# Fitting a nanobody to a putative quinol monooxygenase

Consider one glutamate. It sits on a strand of our target, a putative quinol monooxygenase from Actinomycetes, and brings a negative charge to a site with many hydrophobic side chains. Our binder is a 114-residue nanobody. The structures and outcomes we discuss are all computed: plausible, but untested.

The target: MSNNTDVVVVATLIPRAGKEAALEEALRAAVRGAHQEHGCRRYALHRTIRGGEGLVVIEHWDSADALAAHGKGEPFTSLAAQFEDLLAEPLRATVLASLPEGDPTLGRL

The starting nanobody: QVQLVESGGGLVQVGGSLRLSCVVSGSYFFYSDIGWYRQAPGKRREMVADINVLGRTNYAGSVKGRFTISRDNAKKTSYLQMNNVKPEDTGVYYCRLDARNDYWGQGTQVTVSS

The two are predicted to dock like this:
Amino acid sequence: MSNNTDVVVVATLIPRAGKEAALEEALRAAVRGAHQEHGCRRYALHRTIRGGEGLVVIEHWDSADALAAHGKGEPFTSLAAQFEDLLAEPLRATVLASLPEGDPTLGRL
Amino acid sequence: QVQLVESGGGLVQVGGSLRLSCVVSGSYFFYSDIGWYRQAPGKRREMVADINVLGRTNYAGSVKGRFTISRDNAKKTSYLQMNNVKPEDTGVYYCRLDARNDYWGQGTQVTVSS
């Protein structure tokens, strides 16, 4: 895999009891910050409706370098500084490589 | 809030194999490149191998073909598989997490004996 391969991250964040609104506010701030970062193709916050729990961020970055830069950037570091207070368990994340197929829009993020 | 704990060091015979582990606590693991470095007495700490967030690896010339770095996101762990070890591989091995701040483990000693 080269540093120019786009990357998708699915991050799941489980709030501590009573911290649900605070976590959502912290994530909304992270969303706004992430959209200003070079290489951000998508950073989108979701609430789980069924089949899981918590809040989910679906991220799309131009490259491994863009993702690593996000990990050093203020949007992520400010959010991560709050995790001990806000999360019931450590952040879960899955880092994905695209497997494009079919329609160039429908078959990839 | 980030800790790196290396393990797996010890005594190994020339030509033998050893696997080092680096367990990373905290959320930066998924968003950071990971490196392994080593330091022999009286020498500078030197890069041995690194692996980026997508799993692309780089190696120092002295270990290429003998060492393999990997990362396991589920366990938040990086491994350094050391094969065909040589006396020059002796030293303290450190794990590095390349985040906004550099985070380093405390190190694990590898000693290659004949």

We number each chain sequentially, without an antibody numbering scheme. The glutamate is target E59, and it accepts a hydrogen bond from binder Y31 in CDR1. Binder S27, Y28 and F30 extend that loop's footprint, V53 and L54 in CDR2 rest on a hydrophobic patch, and D98 and R100 in CDR3 meet target K72 and E74. Each mutant builds on the current lead, initially this design.

## 1. N52→K and R100→T

This pair is likely a major setback. Binder N52 only grazes the target, while R100 forms a salt bridge with target E74 and a hydrogen bond to the K72 backbone. Threonine lacks arginine's charge and reach, but the mutant has no reliable pose, so either replacement could be responsible.

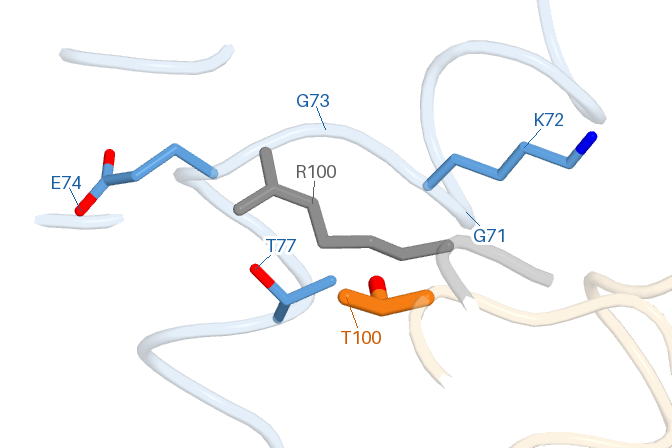
R100→T beside target K72, E74 and T77, with the old side chain gray, the new one orange and target residues blue. Here and below, any dashes link polar atoms that lie close in one sampled model; a bond that most other predictions lack is treated as absent in the text.

## 2. Y31→F and A99→S

With Y31→F and A99→S, predicted binding weakens sharply, and no dependable pose emerges. Binder A99 hardly meets the target. Y31 packs against target L67, H70, G71 and F76, and phenylalanine keeps its ring but lacks the hydroxyl that bonds to E59, a plausible cause.

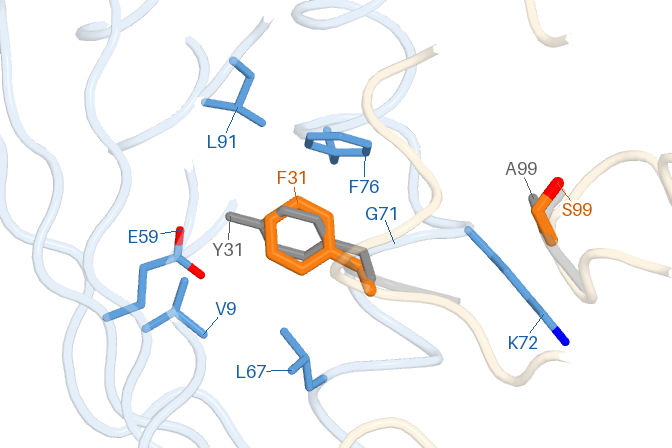
Y31→F and A99→S near target E59, L67, K72 and F76.

## 3. I34→V and L54→M

For this mutant, predicted affinity rises, making it the current lead. Binder position 34 has no lasting target contact either way. The longer methionine keeps target V7 and A64 and reaches A97, while binder F30 picks up target L91. That extra hydrophobic packing may explain the gain.

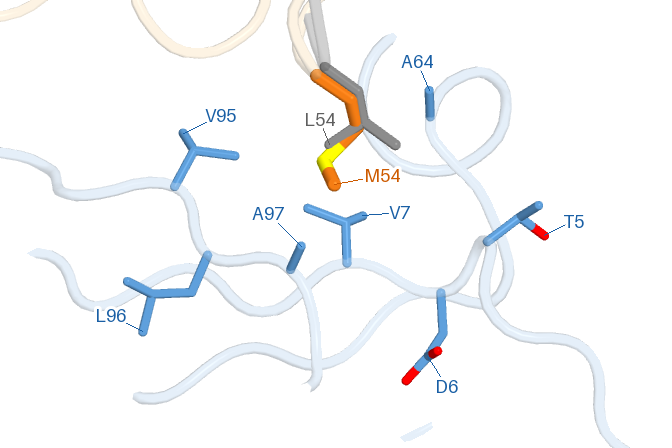
L54→M among target V7, A64 and A97.

## 4. Y28→R and Y31→R

Expected affinity after these replacements: greatly reduced, with no convincing pose. Binder Y28 normally lies against target F76, T77 and A80. Arginine at 31 could in principle pair with target E59, but two flexible, charged chains probably substitute poorly for two packed rings.

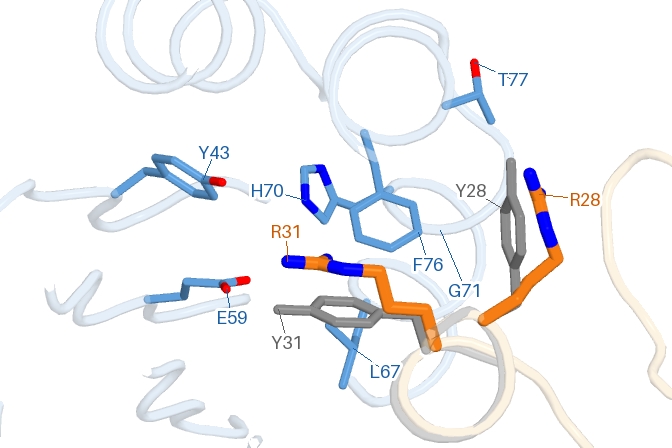
Y31→R and Y28→R, laid onto the earlier design's pose, near target E59, H70 and F76.

## 5. M54→L and D98→N

This mutant's modelled interaction loses strength against the current lead. Leucine gives up target A97, and binder F30 loses target L91. Neutral asparagine turns the salt bridge to target K72 into a hydrogen bond. Either replacement could carry the cost.

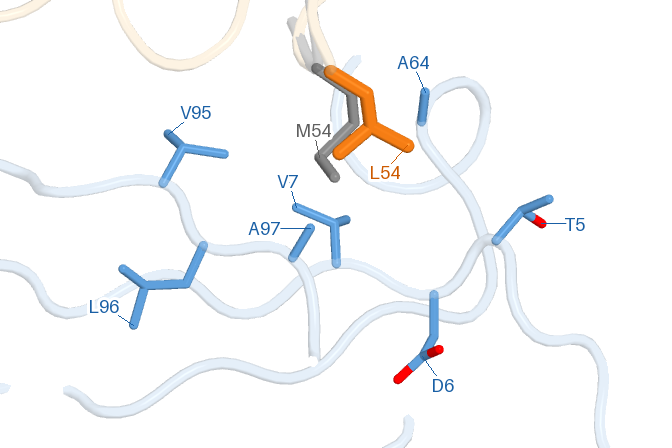
M54→L among target V7, A64 and A97.

## 6. F30→Y and Y31→F

Set against the current lead, this mutant ranks far lower for predicted binding, and its placement is uncertain. In effect, we move a hydroxyl from binder position 31, where it bonds to target E59, to the ring lying on target L91 and A93. Its location appears to matter.

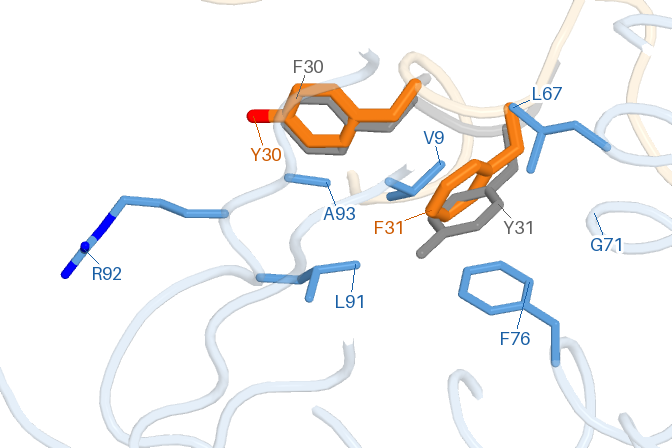
Y31→F and F30→Y near target F76, L91 and A93.

## 7. Y28→M and R100→T

These replacements are likely a setback. Methionine only brushes target G71, F76 and T77, where tyrosine packed properly. Threonine bonds to the target K72 backbone but loses arginine's packing and its hydrogen bond to T77. A pose survives, which casts some suspicion on N52→K in our first mutant.

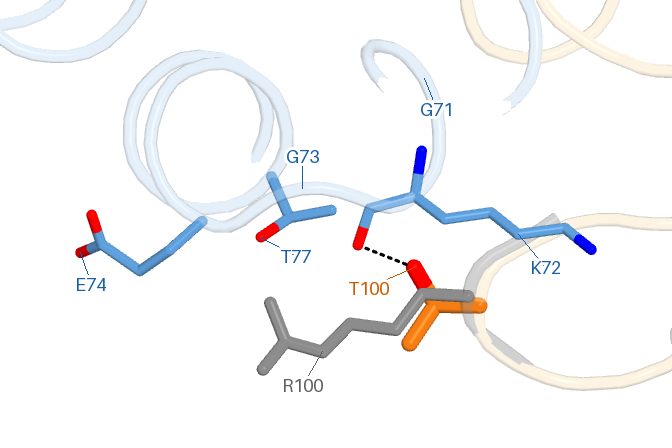
R100→T beside target K72, E74 and T77.

## 8. S27→T and Y28→R

With this pair, computed binding weakens severely, leaving no trustworthy pose. Threonine adds a methyl where serine already touches target F83 and L91, and arginine brings charge beside target F76 and A80. Crowding or lost ring packing could be at work.

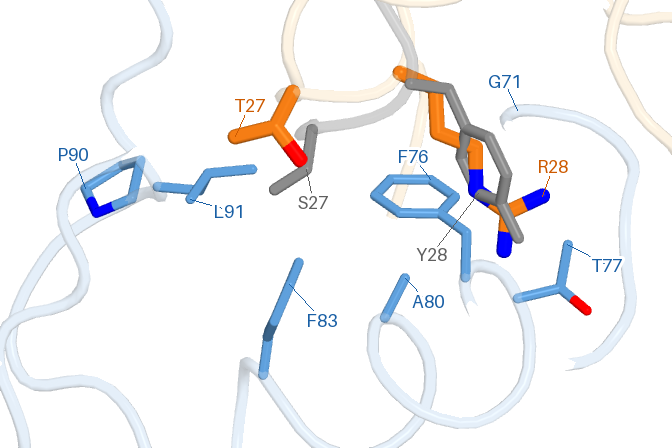
S27→T and Y28→R near target F76, A80, F83 and L91.

## 9. F30→Q and Y31→R

For this mutant, predicted affinity falls steeply, and the model cannot settle on a pose. Two rings give way to polar chains, presumably sacrificing packing on target L91 and A93 as well as the fit around E59.

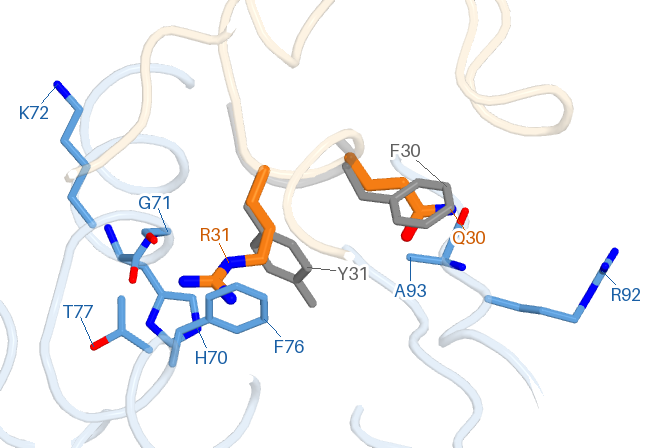
Y31→R and F30→Q, laid onto the earlier design's pose, near target H70, F76 and A93.

## 10. Y31→D and R100→K

Modelled affinity after these replacements: much reduced, without a reliable pose. Lysine preserves the positive charge beside target K72 and T77. Aspartate, though, removes a ring and would bring negative charge toward target E59, making it the likelier cause.

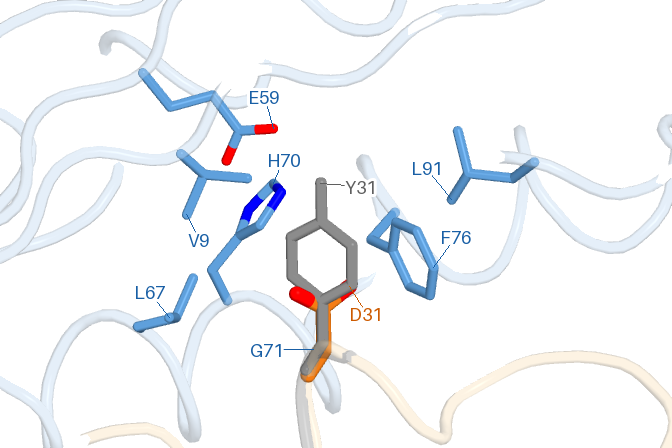
Y31→D, laid onto the earlier design's pose, near target E59, L67 and F76.

## 11. Y28→L and F30→M

The predicted interaction loses much of the current lead's strength, and the pose becomes uncertain although binder Y31 remains. Both new side chains are hydrophobic, so perhaps the surfaces at target F76 and L91 also need the breadth of a flat ring.

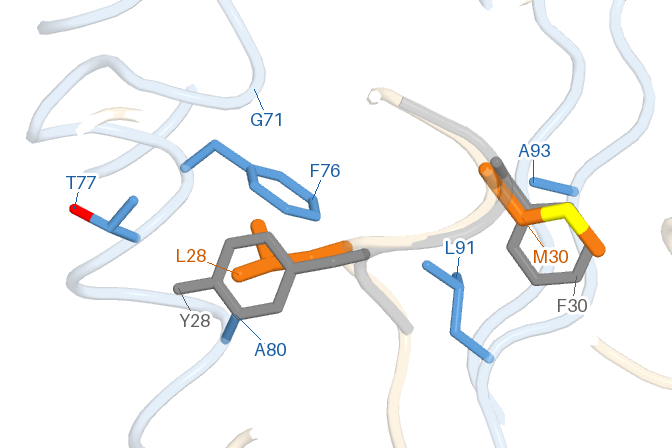
Y28→L and F30→M near target F76, A80, L91 and A93.

## 12. Y31→P and R100→S

Compared with the current lead, this mutant places far lower in computed binding, with no credible pose. Proline constrains the backbone and cannot donate a hydrogen bond to target E59. Serine is probably too short to reproduce arginine's packing on target K72 and T77.

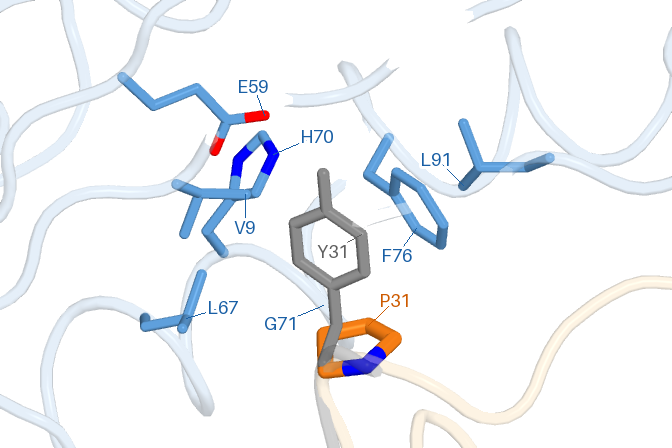
Y31→P near target E59, L67 and F76.

## 13. M54→I and R100→K

This pair is likely an improvement, and it becomes the current lead. Isoleucine holds target V7 and A64 but drops A97, lysine keeps only the packing on T77, and binder F30 loses target L91. These contacts do not explain the gain. Lysine's presence here does point further toward Y31→D in mutant 10.

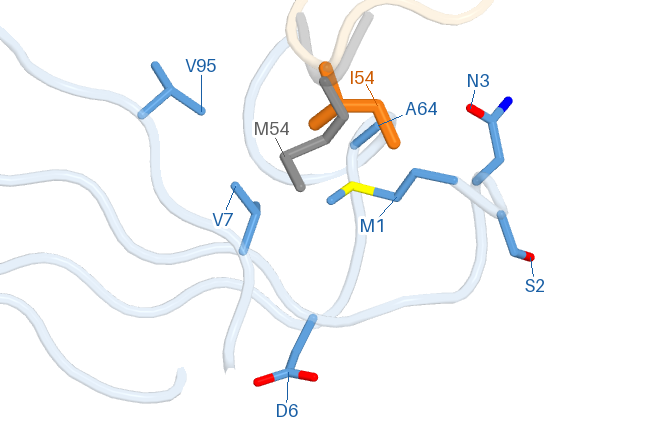
M54→I beside target V7, A64 and V95.

## 14. F30→Y and Y31→E

With these replacements, expected binding drops sharply, and no firm pose remains. Glutamate would face target E59 with a like charge while giving up the ring's packing. Binder position 30, now resting on target R92 and A93, changes too, so its share is unknown.

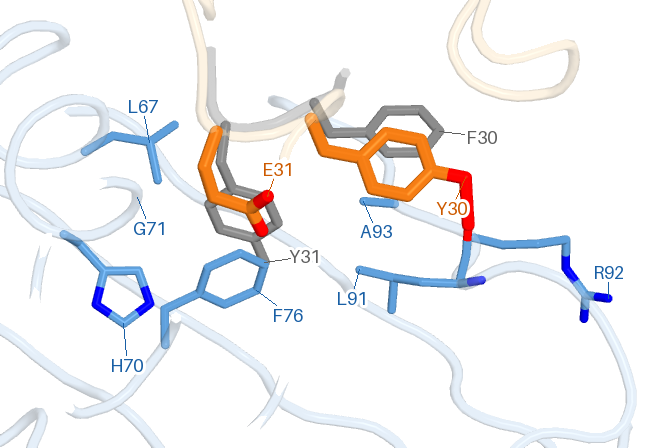
Y31→E and F30→Y near target H70, F76, R92 and A93.

## 15. I54→L and R56→S

For this mutant, predicted affinity falls. Leucine touches the same target V7 and A64 as isoleucine, and position 56 only skims the target's N-terminus either way. The contacts offer little explanation, though isoleucine's branching may fit better.

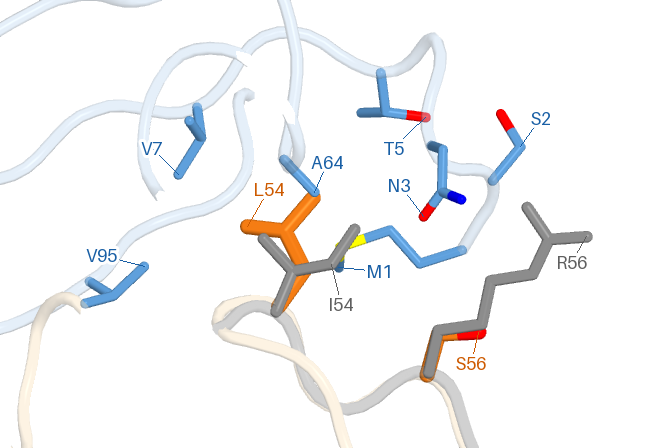
I54→L and R56→S near target M1, N3, V7 and A64.

## 16. S27→G and R56→S

Computed affinity after this pair: improved, giving us a new lead. Glycine loosens contact with target F83 and L91 and loses a hydrogen bond serine had formed to the L91 backbone, but binder F30 regains L91. A more flexible loop may seat better. R56→S, now without steady target contact, appears in this mutant and the previous one, suggesting that its partners decide the direction.

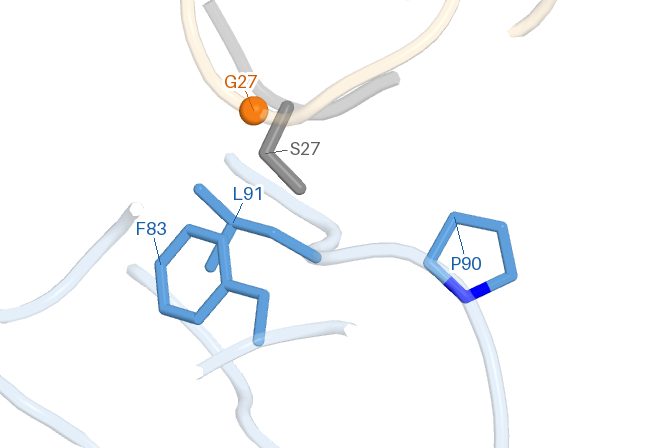
S27→G beside target F83, P90 and L91.

## 17. F30→L and Y31→F

This mutant's modelled interaction is far weaker than the current lead's, with no dependable pose. Leucine offers less surface to target L91, R92 and A93. Phenylalanine at 31 again accompanies a lost pose, now with a different partner, strengthening the case for the hydrogen bond to target E59.

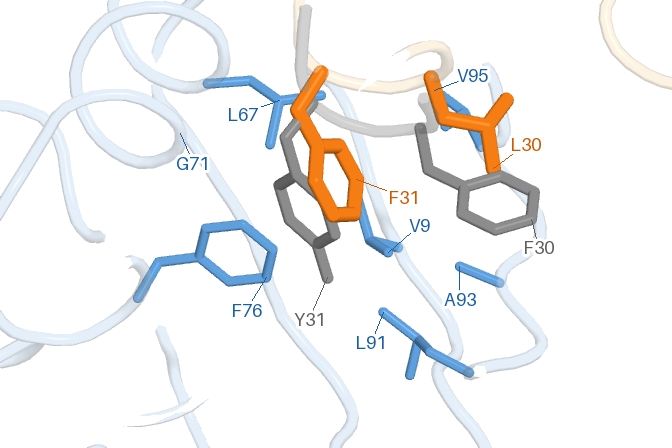
Y31→F and F30→L near target F76, L91 and A93.

## 18. Y28→F and I54→D

Against the current lead, this mutant ranks far lower for predicted binding. Phenylalanine preserves the packing on target F76, T77 and A80. Aspartate stays on target A64 and bonds to N3 but loses V7, so charge on this hydrophobic patch is the more probable cause.

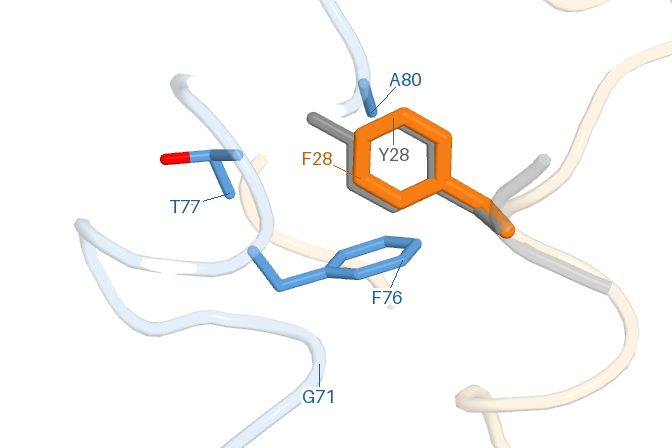
Y28→F beside target F76, T77 and A80.

## 19. G27→N and Y28→P

These replacements are likely a setback. Asparagine makes no lasting target contact, while proline keeps target F76 and A80 and trades T77 for F83. The pose survives without an aromatic at 28, though a smaller ring and stiffer loop may fit less well.

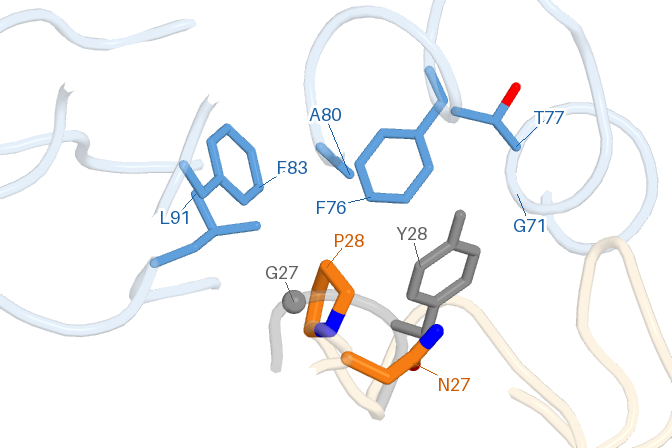
Y28→P and G27→N near target F76, T77, A80 and F83.

## What this target wants from a binder

Mutant 16 is our best design, with a confidently modelled interface and far better predicted binding than the start. It carries S27→G, I34→V, L54→I, R56→S and R100→K.

Its sequence: QVQLVESGGGLVQVGGSLRLSCVVSGGYFFYSDVGWYRQAPGKRREMVADINVIGSTNYAGSVKGRFTISRDNAKKTSYLQMNNVKPEDTGVYYCRLDAKNDYWGQGTQVTVSS

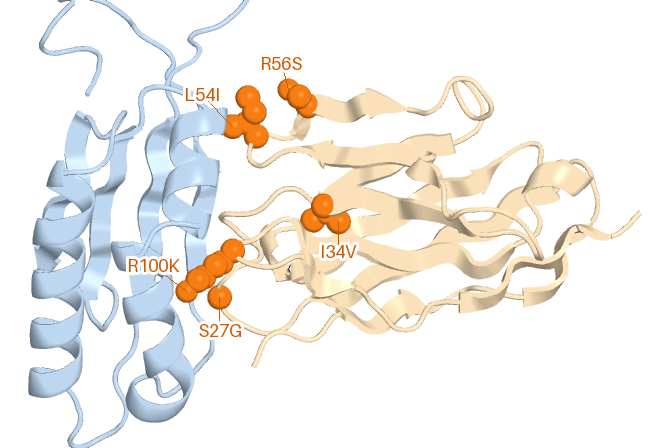
The final complex, with the target pale blue, the binder pale orange and side chains that differ from the start as orange spheres.

Replacements always came in pairs, so single-position lessons are inferences. The predictions favor, above all, tyrosine at binder position 31, its ring packed against target L67, H70, G71 and F76 and its hydroxyl bonded to E59. Every mutant that changes it loses its pose.

Around that anchor, they favor aromatic rings at 28, against target F76, T77 and A80, and at 30, against target L91, R92 and A93, with a small residue at 27. In CDR2, they favor hydrophobic side chains: V53 on target A64, L67 and A68, and I54 on target V7 and A64. In CDR3, they favor D98 paired with target K72 and a long, positive side chain at 100 along target T77.

They argue against charge at binder positions 28, 31 and 54, and against giving up the CDR1 rings. Extra contacts alone are no guide, since some of our predicted gains come with contacts lost.